# Editing a nanobody against an archaeal protein

The target is a pyridoxamine 5'-phosphate oxidase family protein from Archaea.

Target sequence: MDVQKIPAMERKEYDAFIANQYMSRIAFKGDYPYVAPFLYVFNGKFIYFLSTRYGKKVELVKSDPQVAVEIEDYSSDMSEYRFVTLQGCINEVDNASEKLEVRQMFIELIRKNNLSPNILAALGHSPQDPLESLLKEETSIVWKLVDVQEIVALKSS

Starting nanobody, numbered sequentially along its chain: QVQLQESGGGLVQAGGSLRLSCTYSGQLYGFNSVGWFRQAPGKERETVATIGDTGRRKQYADAVKGRFTISRDNAKDTVYLEMNSLKPEDTAVYYCASVVRLNGEIEVENWGQGTQVTVSS

Structure prediction before any mutation:
């Protein structure tokens, strides 16, 4: 019985893949593993998220910032698929210009992909507010994936 | 293109200390770590230590634990290897490298030119 290996993506391939997606899942360490979906932006160097300021995920990150981030895409019949997992740590971004740039990238992501205002709630903002409310820091924080220790990047043949 | 340049090598007596520096130029990929490697004459190149992009995550080879310390100063784009209690078997060319662990394997994306460390008995 032969076991067929899933092909690996090279750097150019997983960079392009990460750049072309916007939905991820973050697995947090806790008494049990905790997984939650996150919209993300990628500037070619780092992956960033917006998190609400409170909740279980924030408490878990403060206790242990080690996470896994998973990004996937696939056709309905699985004839085409790409899976990426990155192991690293979550840092809160403190630099004012970096935060502003990231929040602007989220605004552009929503406009460019015609995403529903409902997504604002997932980012810690009100769906009833203008999209530019994403520039406000009262209800959300900017997270950055750092200290990546391993990437698993697989694709269909 | 990232370029890495080592410095600080030299001749030192057993029991002595050296500090190696690795300065990098260009845009270091955010998912990379930096590592120190060494190669003694007639031997395979081996990992000595690695450090993550914030400096928080560090890993050491068993042979150097407790004697060597890796650190970084991101304001200076520099990674250091502080080598203490040096032994003759630490004699090697030391290389700095940008690395990623991809699908279970360490891949080196860029090597430095190397710096010689010689420990006399």
């Amino acid at each position: 019985m032969d076991v067929q290996k899933i092909p690996a993506m090279e750097r150019k391939e997983y960079d392009a893949f990460i750049a072309n997606q916007y939905m991820s899942r973050i697995a947090f360490k806790g008494d049990y593993p905790y997984v939650a979906p996150f919209l993300y932006v990628f500037n070619g160097k780092f992956i960033y998220f917006l998190s609400t300021r409170y909740g279980k995920k924030v408490e878990l990150v403060k206790s242990d910032p080690q996470v896994a981030v998973e990004i996937e895409d696939y056709s309905s019949d699985m004839s085409e698929y790409r899976f990426v997992t990155l192991q690293g740590c979550i840092n809160e971004v403190d630099n004012a210009s970096e935060k502003l740039e990231v929040r602007q990238m989220f605004i552009e992501l929503i406009r460019k992909n015609n995403l529903s205002p409902n997504i604002l709630a997932a980012l810690g903002h009100s769906p009833q507010d203008p999209l530019e409310s994403l520039l406000k820091e009262e209800t959300s924080i900017v997270w950055k994936l750092v200290d990546v220790q391993e990437i698993v990047a697989l694709k269909s043949s | 293109q990232v370029q890495l340049q080592e410095s600080g090598g030299g001749l030192v007596q057993a029991g002595g200390s050296l500090r190696l520096s690795c300065t990098y130029s260009g845009q270091l990929y955010g998912f990379n770590s930096v590592g120190w490697f060494r190669q003694a004459p007639g031997k395979e190149r081996e990992t000595v230590a690695t450090i993550g992009d914030t400096g928080r995550r560090k890993q050491y080879a068993d042979a150097v634990k407790g004697r060597f310390t890796i650190s970084r100063d991101n304001a200076k784009d520099t990674v250091y290897l502080e080598m203490n209690s040096l032994k003759p078997e630490d004699t090697a060319v030391y290389y700095c490298a940008s690395v990623v662990r991809l699908n279970g394997e360490i891949e080196v994306e860029n090597w430095g030119q190397g710096t010689q460390v010689t420990v006399s008995s």

All structures and binding effects described here are computed predictions, not measurements.

## CDR1 and CDR2 contacts

Round 1. If F31L in CDR1 and D53P in CDR2 are made together, would you expect a stronger or weaker binder than the starting design?

Prediction: Much weaker. In the starting binder, F31 rests among hydrophobic target residues I18, F42, I47, L86, V148 and I151, while D53 lies against target V146 and hydrogen-bonds with target D147. The variant cannot be placed reliably, so its contacts are unknown. Leucine is smaller than phenylalanine, and proline restricts the backbone, so either could be responsible. The starting design remains the current lead.

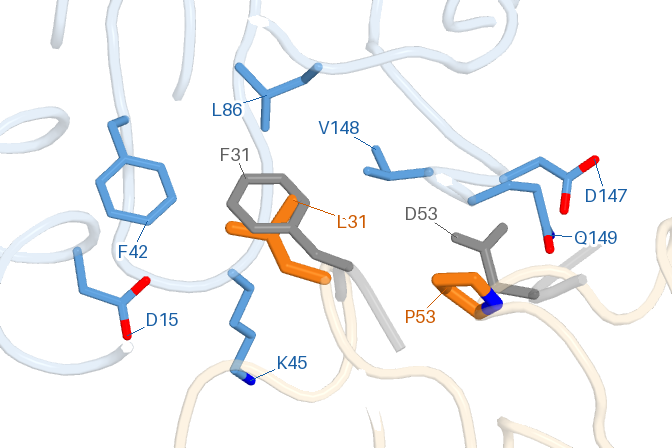
F31L and D53P near target F42, L86, D147 and V148, with old side chains gray, new ones orange and target residues blue. Each close-up shows one of several predicted models, with close polar atoms joined by dashes; the description keeps to bonds found in a majority of the models.

Round 2. Which label fits Y29V in CDR1: beneficial, detrimental or neutral?

Prediction: Neutral. The tyrosine lies against target R11, Y14 and D15 and hydrogen-bonds to D15, whereas valine only grazes R11. Elsewhere, binder R101 gains a salt bridge with target E150. The tyrosine's contacts may be worth little, or that bridge may offset their loss. The edit is not kept.

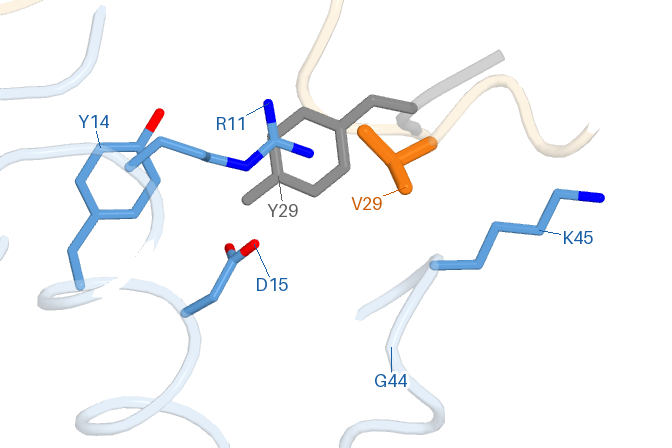
Y29V beside target R11, Y14 and D15.

Round 3. How does Y29L, at the same CDR1 position, compare with the current lead?

Prediction: It probably outperforms it. Leucine also gives up target Y14 and D15, but stays packed against target R11. It may suit the hydrocarbon stretch of that arginine better than bulky tyrosine or short valine does. Y29L joins the current lead.

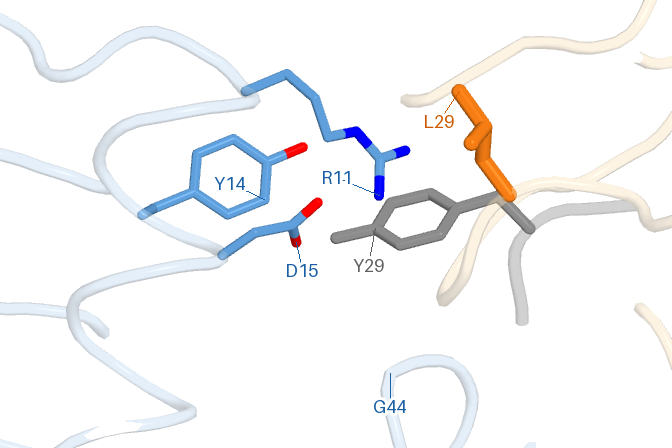
Y29L with target R11, Y14, D15 and G44.

Round 4. How would you rate the effect of G52H, in CDR2, on binding?

Prediction: Harmful, most likely. Glycine scarcely reaches target D147. Histidine presses against target D147 and Q149 and hydrogen-bonds to Q149 and the V148 backbone, while binder G30 gains a backbone bond with target K45. These added contacts do not explain the decline, though loop strain or the cost of burying a polar ring might. The binder keeps G52.

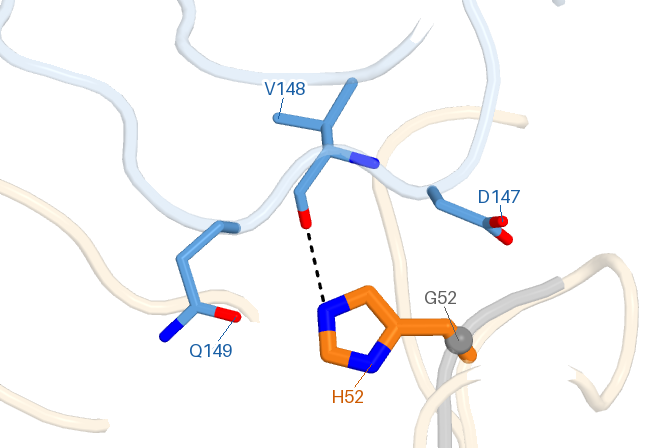
G52H beside target D147, V148 and Q149.

## The hydrophobic patch and surrounding loops

Round 5. A colleague asks whether F31S in CDR1 with N103D in CDR3 binds more poorly or more strongly than the current lead. What is your opinion?

Prediction: Far more poorly. Of the hydrophobic patch that the phenylalanine covers, small, polar serine reaches only target V148. Binder D103 preserves the asparagine's hydrogen bonds to the backbone of target I151 and A153 and adds one from its own backbone to target E150. Lost packing is the likelier cause, although the edits are not tested separately. Both are dropped.

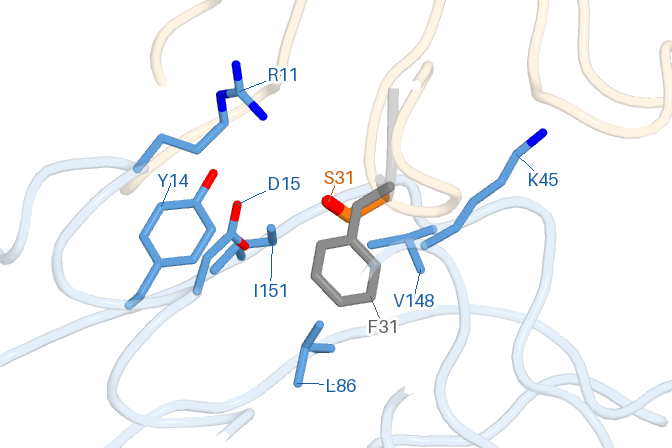
F31S with target Y14, L86, V148 and I151.

Round 6. Does G55Y, in CDR2, make a stronger binder than the current lead?

Prediction: No, a much weaker one. The glycine only brushes target D147, and the tyrosine variant has no dependable bound model to explain the result. There may be no room for a ring, or the loop may need a backbone shape that glycine adopts easily. The binder keeps G55.

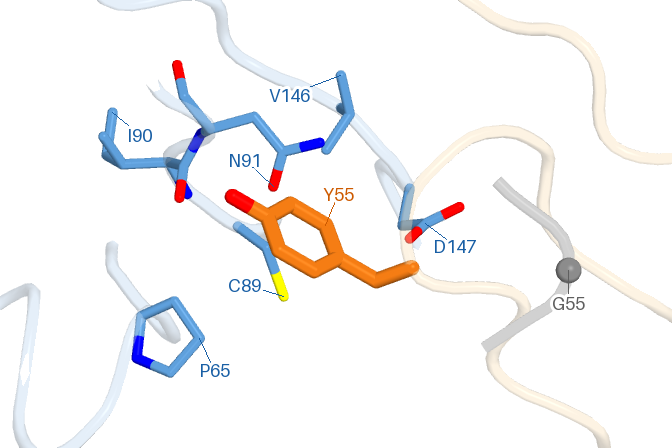
G55Y laid onto the earlier design's pose, near target C89, N91, V146 and D147.

Round 7. With G30A in CDR1 and E105R in CDR3, would you call the result a stronger or weaker binder?

Prediction: Stronger. Alanine retains the glycine's backbone hydrogen bond to target R11 and adds packing against target F42 and K45. The backbone of binder L28 also gains a bond to K45. Binder position 105 has no lasting target contact before or after. A methyl group filling a small gap is a plausible explanation, but the charge reversal could contribute too. Both edits enter the current lead.

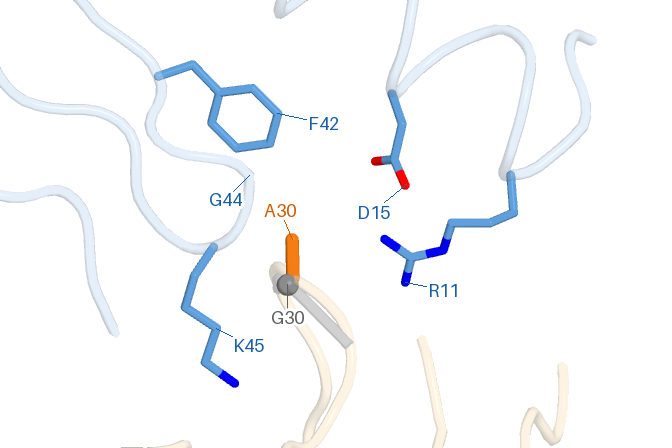
G30A among target R11, F42 and K45.

Round 8. Is F31L in CDR1 with V100I in CDR3 beneficial, detrimental or neutral?

Prediction: Strongly detrimental. Leucine gains a backbone bond with target K45 but retains only target I47 and V148 from the ring's broad packing. Isoleucine adds target R11 and Y14 to the valine's contact with I151. CDR1 also appears to shift: binder L28 loses its bond to target K45, and binder L29 and A30 lose their respective packing and bond with target R11. The gains apparently cannot cover these losses, and neither edit is kept.

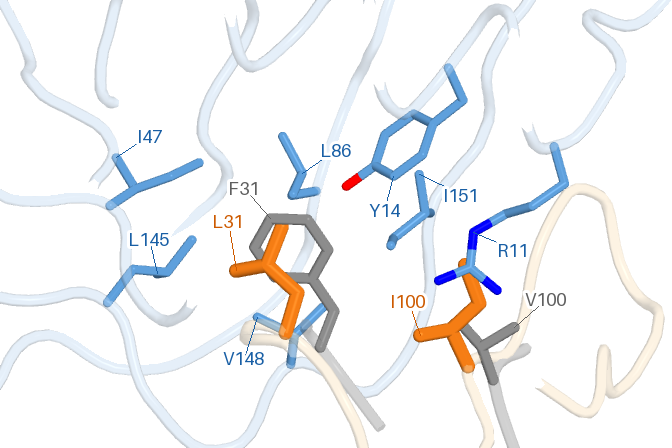
F31L and V100I with target R11, Y14, I47, V148 and I151.

## Around target R11

Round 9. How does E109S, in CDR3, compare with the current lead?

Prediction: It probably matches it. Glutamate forms a salt bridge with target R11, which serine hardly reaches. Binder N32 picks up a hydrogen bond to that arginine, while binder N103 loses a backbone bond to target E150. The salt bridge seems dispensable, perhaps because the arginine finds another partner. The current lead retains E109.

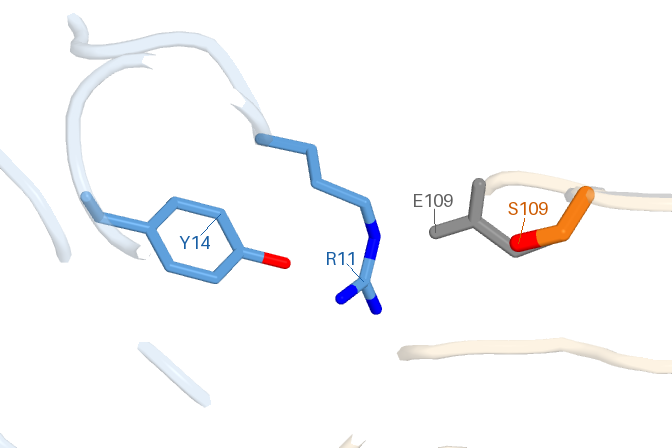
E109S near target R11 and Y14.

Round 10. How would you rate N32E, in CDR1, as a change to binding?

Prediction: Neutral, most likely. Asparagine makes only glancing contact with target R11, while glutamate forms a salt bridge with it. Binder R57 meanwhile loses a hydrogen bond to the backbone of target V148. Since binder E109 already pairs with R11 in the current lead, another negative charge may add little. The edit is set aside.

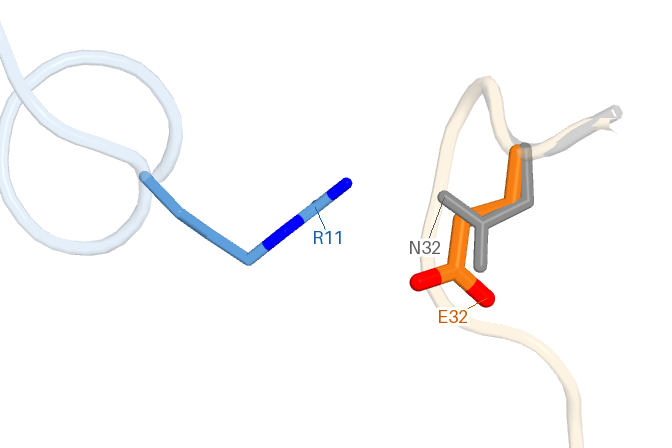
N32E beside target R11.

Round 11. Your colleague wonders whether L29F with F31Y, both in CDR1, binds better or worse than the current lead. What would you say?

Prediction: Far worse. Binder F29 keeps the leucine's contact with target R11 and adds target D15 and G44. Binder Y31 retains most of the hydrophobic patch and hydrogen-bonds to target D15, but loses target I47. Nearby backbone bonds rearrange, and binder A30 leaves target F42. Extra bulk and a hydroxyl in nonpolar surroundings may unseat the loop, though neither edit can be blamed alone. Both are dropped.

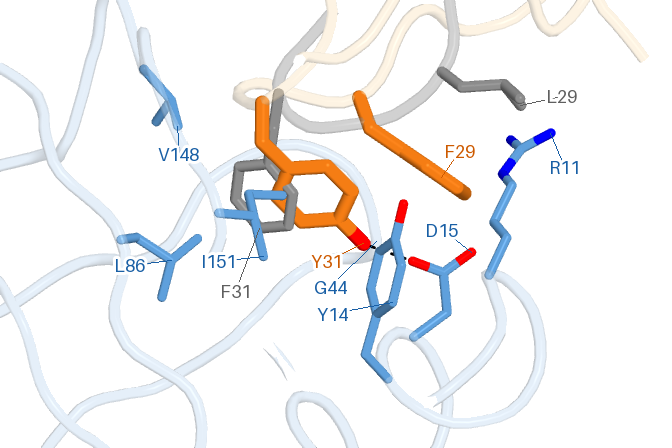
L29F and F31Y with target R11, Y14, D15, G44 and I151.

Round 12. Does L29R in CDR1 with G55D in CDR2 give a stronger binder than the current lead?

Prediction: No, a weaker one. Like leucine, arginine lies against target R11, but it brings positive charges together. Aspartate makes no persistent target contact where glycine skims target D147, and binder R57 loses its bonds to the backbone of target D147 and V148. Repulsion, a disturbed CDR2 or both could account for the decline. The current lead is unchanged.

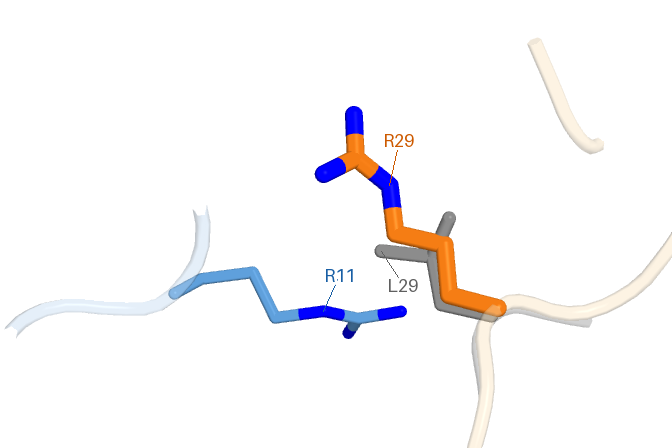
L29R next to target R11.

## Along the target strands and neighbouring loops

Round 13. If D53V is made in CDR2, would you expect stronger or weaker binding?

Prediction: Much weaker. The aspartate sits near the like charge of target D147, yet it hydrogen-bonds with that residue and rests against target V146. No trustworthy placement emerges for the valine variant. Valine's side chain cannot form hydrogen bonds, so the result suggests that polar bonding here matters more than relief from repulsion. The binder keeps D53.

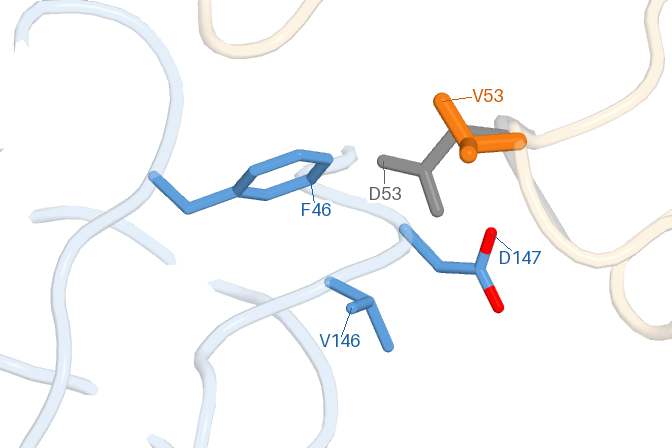
D53V with target F46, V146 and D147.

Round 14. Which label suits A30D in CDR1: beneficial, detrimental or neutral?

Prediction: Strongly detrimental. Aspartate preserves the alanine's backbone bond to target R11 and its contact with target K45. However, it loses target F42 and puts a negative charge near target D15. The site seems to prefer a small nonpolar group, and the binder keeps A30.

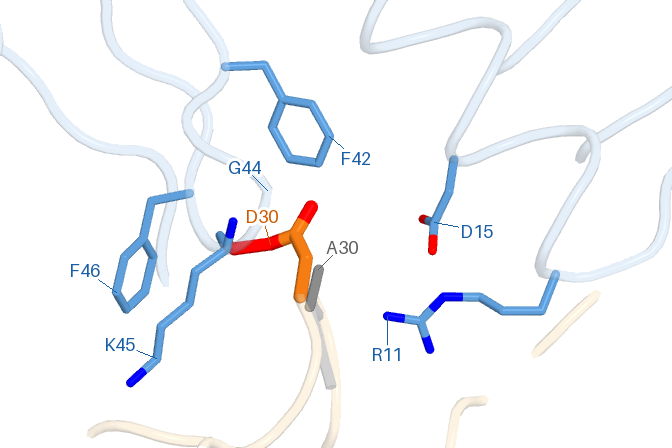
A30D among target R11, D15, F42 and K45.

Round 15. How does R57V, in CDR2, fare against the current lead?

Prediction: It probably outperforms it. Arginine lies along target D147 and Q149 and hydrogen-bonds to the backbone of target D147 and V148. Valine keeps the packing without those bonds, so contacts alone do not explain the gain. A compact side chain may pay less in lost flexibility and shed water on binding. R57V joins the current lead.

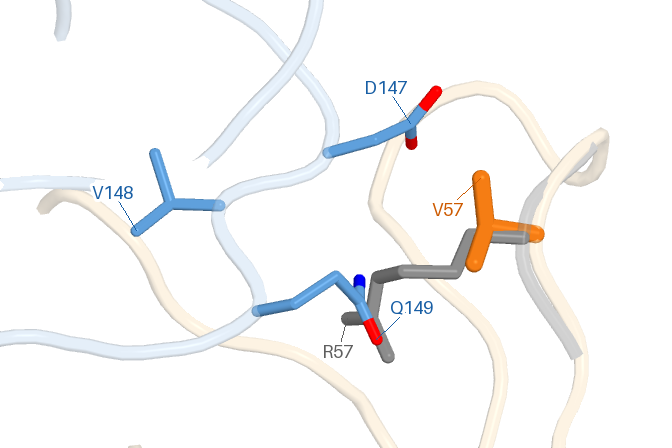
R57V beside target D147, V148 and Q149.

Round 16. How would you rate the effect of N103H, in CDR3, on binding?

Prediction: Neutral, most likely. Histidine maintains the asparagine's bonds to the backbone of target I151 and A153. It adds packing against target A8, V152 and A153, along with a bond from its backbone to target E150. The shared bonds may be what counts here, since the extra contacts bring no clear benefit. The binder retains N103.

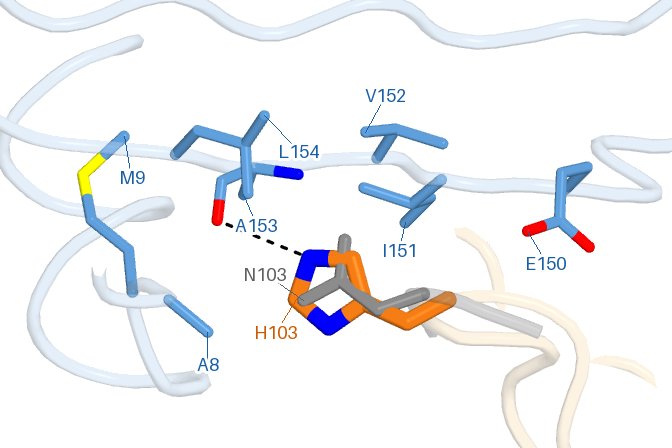
N103H with target A8, E150, I151, V152 and A153.

Round 17. A colleague asks whether F31L on its own, in CDR1, weakens or strengthens the current lead's binding. What is your view?

Prediction: It weakens it greatly. Leucine still meets target L86, V148 and I151 but loses target Y14, I18, F42 and I47. Its backbone gains a bond with target K45 as binder L28 loses one. This isolated edit suggests that being hydrophobic is not enough, and that the patch needs the breadth of the phenylalanine ring. The binder keeps F31.

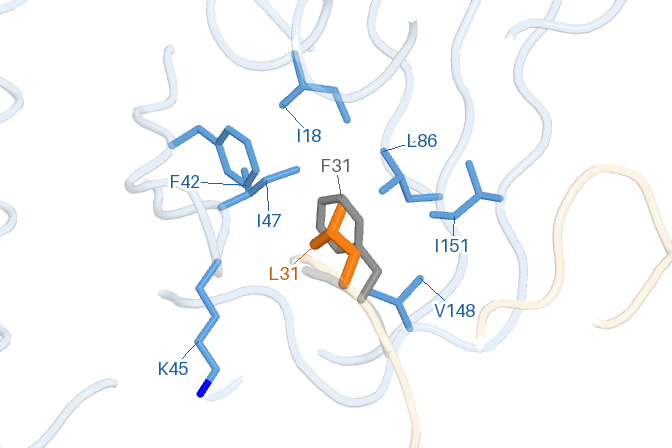
F31L among target I18, F42, I47, L86, V148 and I151.

## The interface as a whole

The best design carries Y29L, G30A, R57V and E105R, and is predicted to be far better than the starting nanobody.

Its sequence: QVQLQESGGGLVQAGGSLRLSCTYSGQLLAFNSVGWFRQAPGKERETVATIGDTGRVKQYADAVKGRFTISRDNAKDTVYLEMNSLKPEDTAVYYCASVVRLNGRIEVENWGQGTQVTVSS

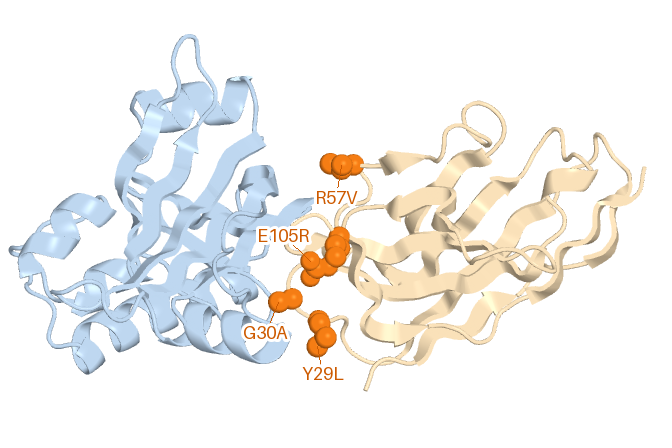
The whole final complex, with the target pale blue, the binder pale orange and side chains that differ from the start as orange spheres.

The predictions favor phenylalanine at binder position 31, spanning the target's hydrophobic patch. Beside it they favor leucine at 29, against target R11, and small, nonpolar alanine at 30, against target F42 and K45, although the alanine's gain is seen only together with E105R.

In CDR2, they favor glycine at 52 and 55, hydrogen-bonding aspartate at 53 and compact valine at 57, all around target D147. Binder T54 and R56 also bond to that residue but are untested. In CDR3, binder positions 101 and 103 pair backbone to backbone with target I151, and either asparagine or histidine serves at 103.

The predictions argue against shrinking binder F31, placing an acid at 30, enlarging those CDR2 glycines or making 53 nonpolar. Paired edits also cast doubt on tyrosine at 31 and a positive charge at 29. Adding or removing a salt bridge to target R11 changes little. Overall, the predictions favor side chains that fit the hydrophobic patch and preserve the binder's loops over those that simply add contacts.